How does a small protein hold on to a surface that mixes exposed strand edges, greasy side chains and charged groups? Backbone edges need hydrogen-bond partners, nonpolar groups benefit from cover, and charges are costly to take out of water. That is the problem posed by this target, an AraC-type helix-turn-helix transcription regulator ligand-binding domain-containing protein from Pseudomonas.

The target sequence is: MKDLPTGNDDVYVLVHQLQGSAVLTIAGHTVRLEAGDMVVLDAAKPSDFSFPSAPHQVSICLPREIVEKTYPTRPGIVGRKMSGNTHFGSVVGSFVNELSTLLNSPKNEVDAMHRALLALLKPLLST

The 65-residue starting minibinder is: NLFIIVLIMDKEKGIARIYIRKLKGYTVIPEVTRDTARIFIRRDKGITEEDLEEPELEKIEIILN

Computed backbone of the complex, before any changes:
Amino acid sequence: MKDLPTGNDDVYVLVHQLQGSAVLTIAGHTVRLEAGDMVVLDAAKPSDFSFPSAPHQVSICLPREIVEKTYPTRPGIVGRKMSGNTHFGSVVGSFVNELSTLLNSPKNEVDAMHRALLALLKPLLST
Amino acid sequence: NLFIIVLIMDKEKGIARIYIRKLKGYTVIPEVTRDTARIFIRRDKGITEEDLEEPELEKIEIILN
């Protein structure tokens, strides 16, 4: 296997499994995502997905500085599954889904929604 | 600025579709098979702050084995 490109160390990535299932492997850790689940990844590190069923998956980049400012210094939310089946989790998941439909939207509107997403994630990232 | 990456796999047709909204000055490199995916994001060298303000849209279609 040839050397793989390095990840982007400017961002973390919120992954939302919209349909299907996925198994994510991060450096010795395995996370199983069902439809509705979310997980935060560090884009600077390798991660692999395998898909037992056909996926529909949305990934949203999060500014590293903001995540690290909010995030505890111990092993934290990276790689931790967040359920979309709780009331609050379903609200966040729906918001992420709407972002995925706005690929062609004006930059200022998408930027505003991104800031709103970061605010919505704070309770989930601070657990 | 916001990156959005949407992966949709149609195993019956053997096709993966990847829709990307990213900043100009980044390269997204997908490695997708029938059962796996790995997507890398790399910042290109020599990119200015002004380049990073402009969104780009990309659609990638991959034939699965």

Every structure and outcome here comes from computer prediction, and none has been measured. Each mutant is built on and compared with the working design, the highest-ranked sequence up to that point.

What does M9R do in the binder's first strand? Computed binding goes down sharply. The binder's M9 lies against target F51 and P55 and shares a backbone hydrogen bond with P55. With arginine there, the binder cannot be placed reliably. A likely reason is that these nonpolar rings suit a flexible thioether but offer little compensation for burying a charge. The working design keeps M9.

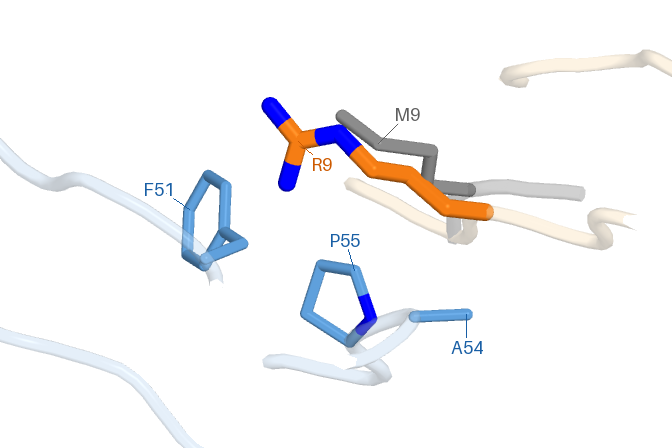
M9R is laid onto the earlier design's pose, with the old side chain gray, the new one orange, and target F51, A54 and P55 blue. In every panel, a dashed line is a polar contact in that particular model; some don't hold up in repeat predictions, and the text doesn't count them.

How does the pair of loop mutations K11R/I47A fare? This mutant is predicted to bind more tightly. Like the lysine before it, binder R11 hydrogen-bonds to the backbone of target F51 and rests against A54. Binder position 47 has no lasting contact with the target as either isoleucine or alanine. The contacts do not explain the gain, and neither mutation can be credited alone. Both enter the working design.

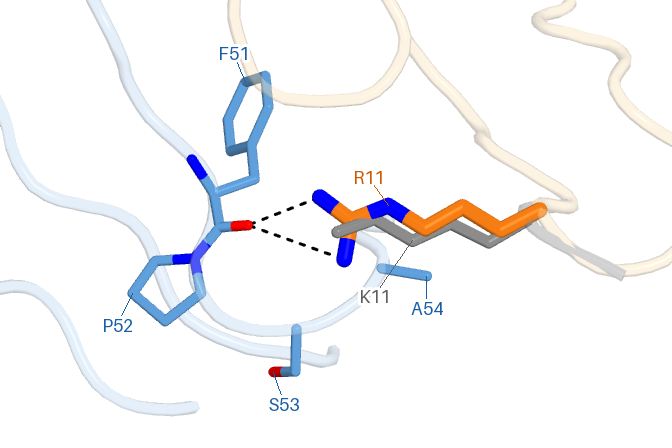
K11R is shown beside target F51, P52, S53 and A54.

What happens when F3V/L57G shrinks side chains in the first and fifth strands? Computed binding stays about level. Binder V3 keeps the backbone hydrogen bond and packing that F3 has with target C61, while G57 gives up the leucine's contact with target L103 and N104. Elsewhere, binder R21 gains a hydrogen bond to the target's L102 backbone, binder P55 meets target K107, and binder I4 leaves target I60. These shifts may offset one another. Neither mutation is kept.

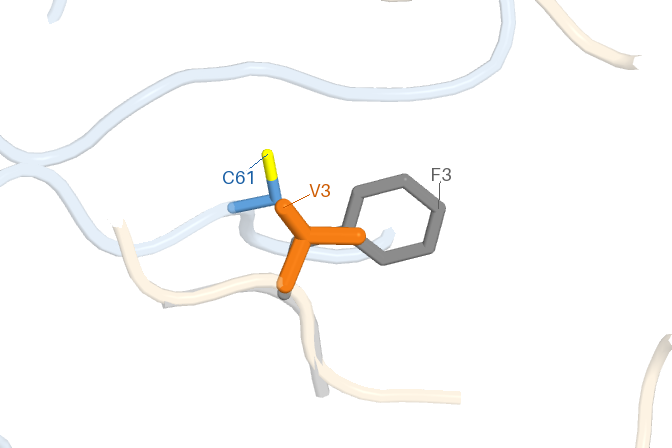
F3V is shown next to target C61.

What is the effect of L7R, in the first strand? The predicted effect is strongly negative. Binder L7 covers target F51 and pairs its backbone with Q57, whereas the mutant has no trustworthy bound arrangement. As at position 9, the probable trouble is a charged group where a hydrocarbon meets an aromatic ring. Leucine stays.

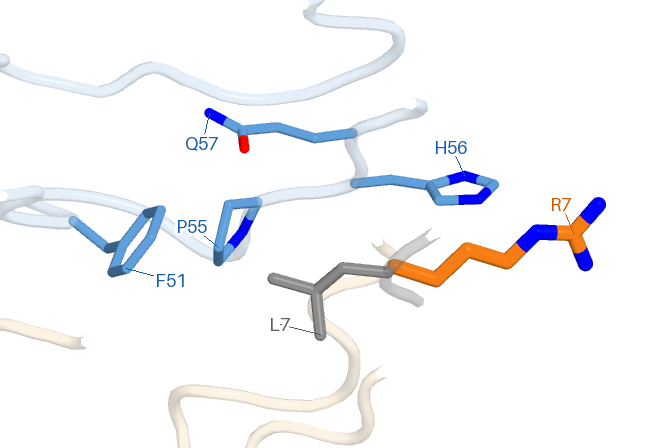
L7R is shown with target F51, P55, H56 and Q57.

How does R11H/I39M, in a loop and the fourth strand, compare? It is expected to be a weaker binder. Binder H11 still touches target A54 but loses the arginine's hydrogen bond to the F51 backbone, and binder T36 parts from target S50. Position 39 makes no stable target contact before or after. Histidine may lack the reach that lysine and arginine share, although I39M could also contribute. The working design is unchanged.

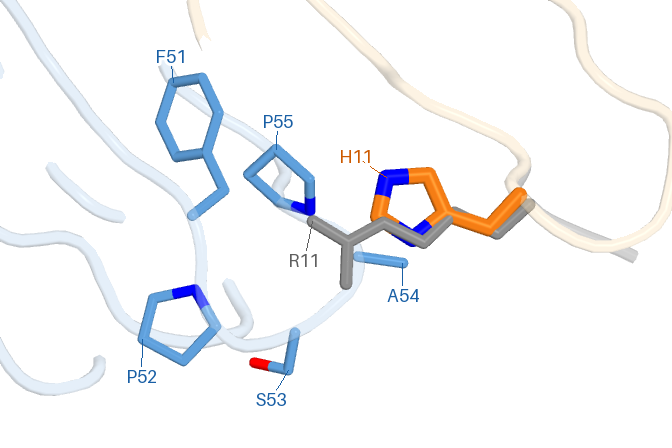
R11H is shown near target F51, P52, S53, A54 and P55.

What follows from L7S/R11Y? The mutant is far inferior by the score and is set aside. No dependable complex emerges, so the fate of binder L7's packing against target F51, and of binder R11's hydrogen bond to that residue, cannot be read. Small, polar serine would plausibly cover the ring poorly, but its effect cannot be separated from the tyrosine's.

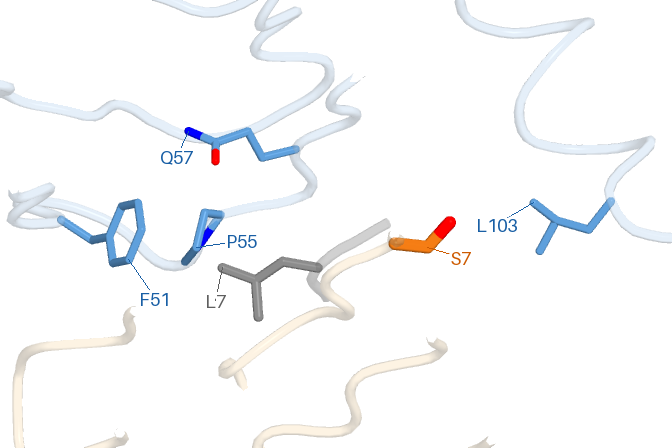
L7S is laid onto the earlier design's pose, with target F51, P55, Q57 and L103.

Does I18V, in the second strand, change anything? Computed binding goes up. Neither isoleucine nor valine at this binder position holds a persistent contact with the target, so the interface offers no explanation. Removing one methylene group might adjust the binder's own packing, but that is conjecture. V18 joins the working design.

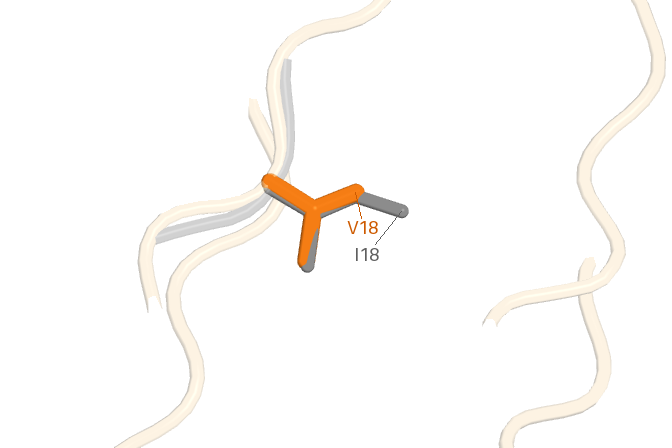
I18V is shown with no target residue close enough to be drawn.

What comes of L2K/L7T, both in the first strand? This mutant is predicted to bind much more weakly, and its position on the target is uncertain. In the working design, binder L2 nestles among target I60, V110 and H114, and binder L7 lies on target F51. Lysine would bring charge into a largely nonpolar patch, while threonine is shorter and more polar than leucine. Either or both could be responsible, and neither is kept.

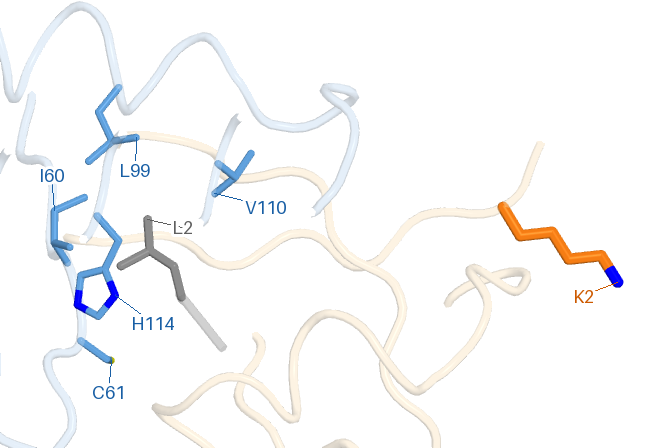
L2K is laid onto the earlier design's pose, with target I60, C61, L99, V110 and H114.

Where does F3M/A37F, in the first and fourth strands, rank? It is superior by the score. Binder M3 preserves the contacts with target C61. Binder F37 retains the alanine's backbone hydrogen bond with target F49 and its contact with F51, and now also packs against F49. Elsewhere, binder N1 gains contact with target K107 and a backbone hydrogen bond to D111, binder I5 settles against target S59, and binder T36 loses touch with target S50. Fuller aromatic packing is a reasonable explanation, though A37F is not tested alone. Both mutations are carried forward.

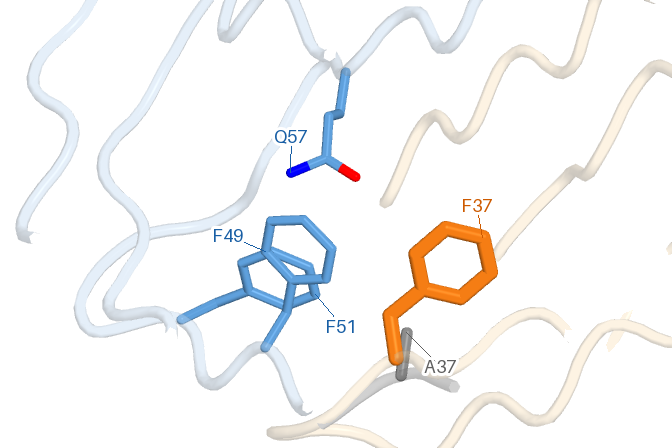
A37F is shown with target F49, F51 and Q57.

What about E31D/F37D, in the third and fourth strands? Computed binding goes down steeply, leaving no credible model of the complex. Binder E31 only grazes target L4, whereas binder F37 sits against target F49 and F51. A carboxylate beside those rings seems the likelier culprit, since it is costly to strip of water and E31D merely shortens an acid. The pair does not prove this. The working design retains E31 and F37.

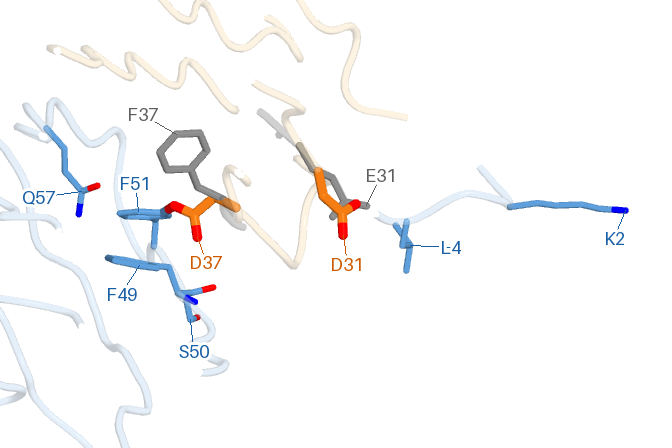
F37D and E31D are shown with target K2, L4, F49, S50, F51 and Q57.

What does L57A do in the fifth strand? The predicted effect is roughly neutral. Binder L57 leans on target L103 and N104, and alanine only brushes them. Together with the earlier mutant carrying glycine here, this suggests that the leucine's contact contributes little. L57 stays in the working design.

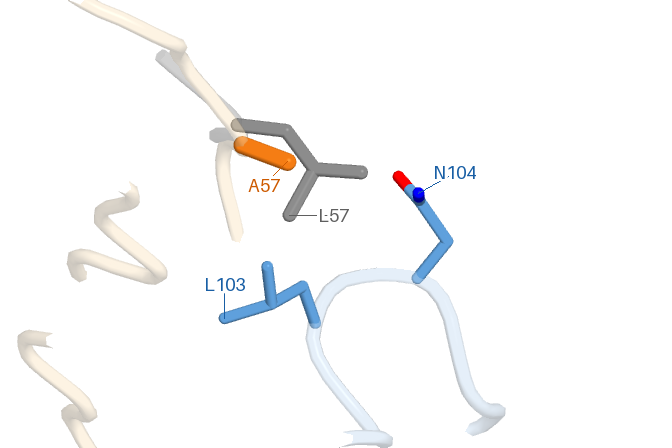
L57A is shown beside target L103 and N104.

How does F40A/E53D, in the fourth strand and the helix, turn out? It is about equal by the score. Binder A40 loses the phenylalanine's contact with target L4, while binder D53 keeps the glutamate's packing and salt bridge with target K107. Binder Y26 gains packing against target D10, and binder I4 loses it with target L99. The ring at position 40 appears dispensable, and either acid seems able to reach the lysine. Neither mutation is adopted.

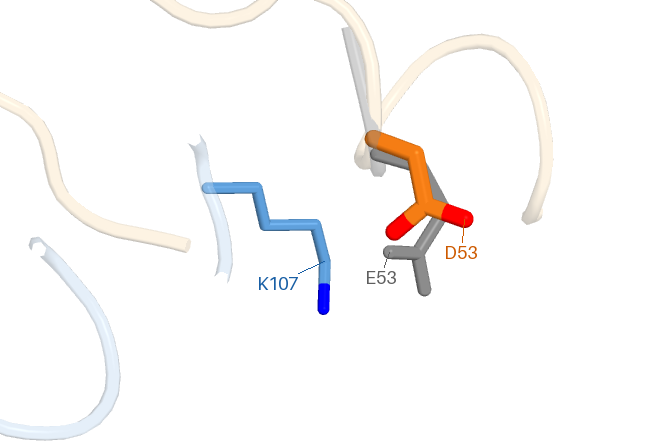
E53D is shown with target K107.

What is the result of R21M, in the second strand? The mutant is predicted to bind more weakly. Binder R21 hydrogen-bonds to the backbone of target L103 and S105 and lies against L103 and V110. Methionine cannot donate such bonds and only skims L103. Binder N1 trades target K107 and D111 for the backbone of N104 and S105, binder L2 loses target I60, and binder I41 picks up target V11. Arginine's long, polar side chain probably anchors the binder to this target loop, and it is retained.

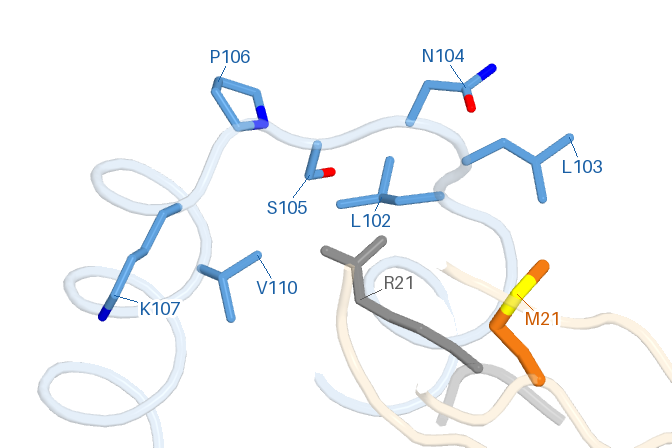
R21M is shown with target L102 through K107 and V110.

And R21H/D35L, in the second strand and a loop? This is expected to be a far weaker binder. Binder H21 contacts target L103 but loses V110 and the arginine's hydrogen bonds, presumably because it is too short. Binder L35 keeps the aspartate's backbone pairing with target F51. Again binder N1 loses target K107 and D111 and binder L2 loses target I60, while binder I41 and R43 gain packing with target V11 and D9, respectively. The drop exceeds that of R21M, but the difference could come from either mutation. Both are left out.

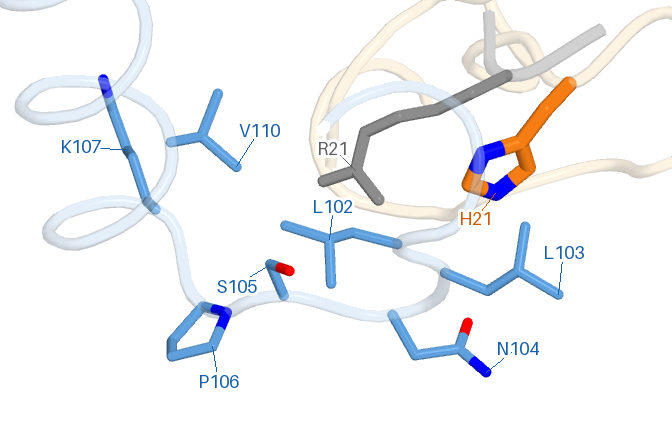
R21H is shown with target L102 through K107 and V110.

What does F40R do in the fourth strand? Computed binding hardly moves. The binder's contact with target L4 gives way to a glancing one with N8, while binder Y26 and I41 gain packing against target D10 and V11, respectively. As with alanine, the ring seems little missed, and a charge appears tolerable here. The working design keeps F40.

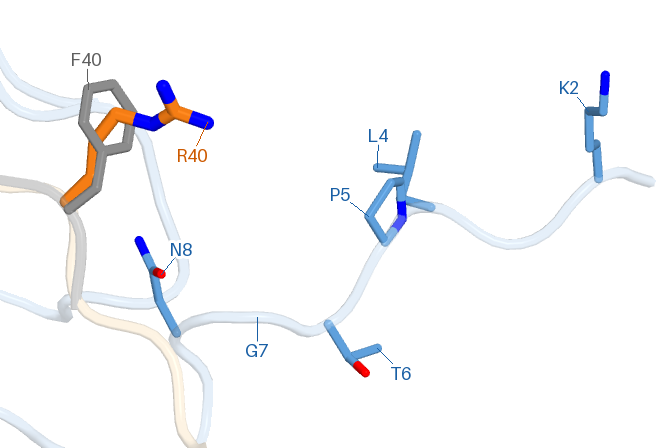
F40R is shown near target K2, L4, P5, T6, G7 and N8.

How does R38W/E53Y, in the fourth strand and the helix, perform? The predicted effect is large and negative. Binder R38 and E53 form salt bridges with target D48 and K107, respectively, and the neutral aromatics cannot. W38 instead lies against target L4 and D48 and hydrogen-bonds to the S47 backbone, while Y53 still touches K107. Binder Y26 gains packing with target D10, and binder N1 loses it with target K107. The new contacts apparently cannot replace charge pairing, though neither mutation is isolated. Neither is carried forward.

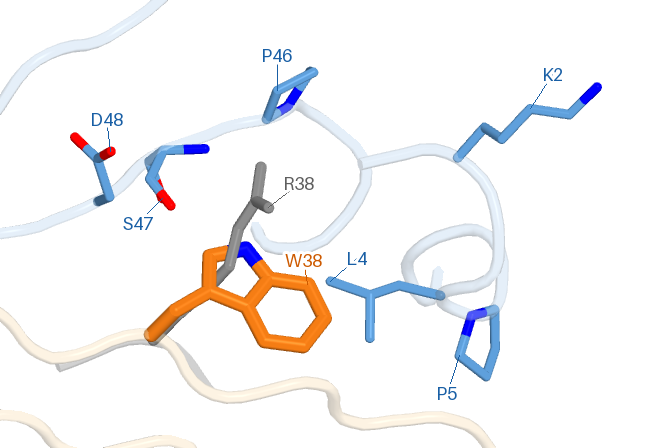
R38W is shown with target K2, L4, P5, P46, S47 and D48.

The best design of the series carries F3M/K11R/I18V/A37F/I47A. It is predicted to bind far more tightly than the start, and its interface is modelled with confidence.

Its sequence is: NLMIIVLIMDREKGIARVYIRKLKGYTVIPEVTRDTFRIFIRRDKGATEEDLEEPELEKIEIILN

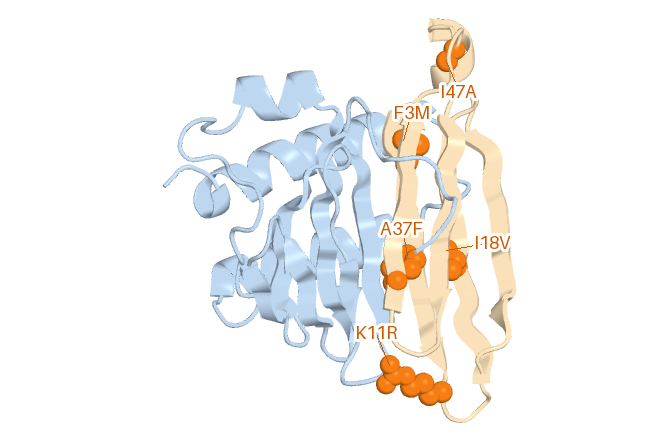
The whole final complex is shown with the target pale blue, the binder pale orange, and side chains that differ from the start as orange spheres.

The predictions favor a binder that pairs its backbone with the target's strand edges, the first strand running along target P55 to C61 and binder positions 35 and 37 meeting target F51 and F49. Around target F51 they favor substantial nonpolar side chains, here binder L7, M9 and F37, with binder L2 covering a separate patch at target I60 and V110. They also favor long hydrogen-bond donors that reach target backbone, clearly arginine at binder position 21 and more tentatively at 11, along with opposite charges facing target D48 and K107 from binder positions 38 and 53.

Binder positions 3, 40 and 57 appear tolerant, and valine is preferred at 18 for reasons the contacts do not reveal. The changes to avoid, by these predictions, are charged or small polar residues in the nonpolar patches, side chains at 11 and 21 that cannot hydrogen-bond to the target backbone, and trading the salt bridges together for aromatic bulk.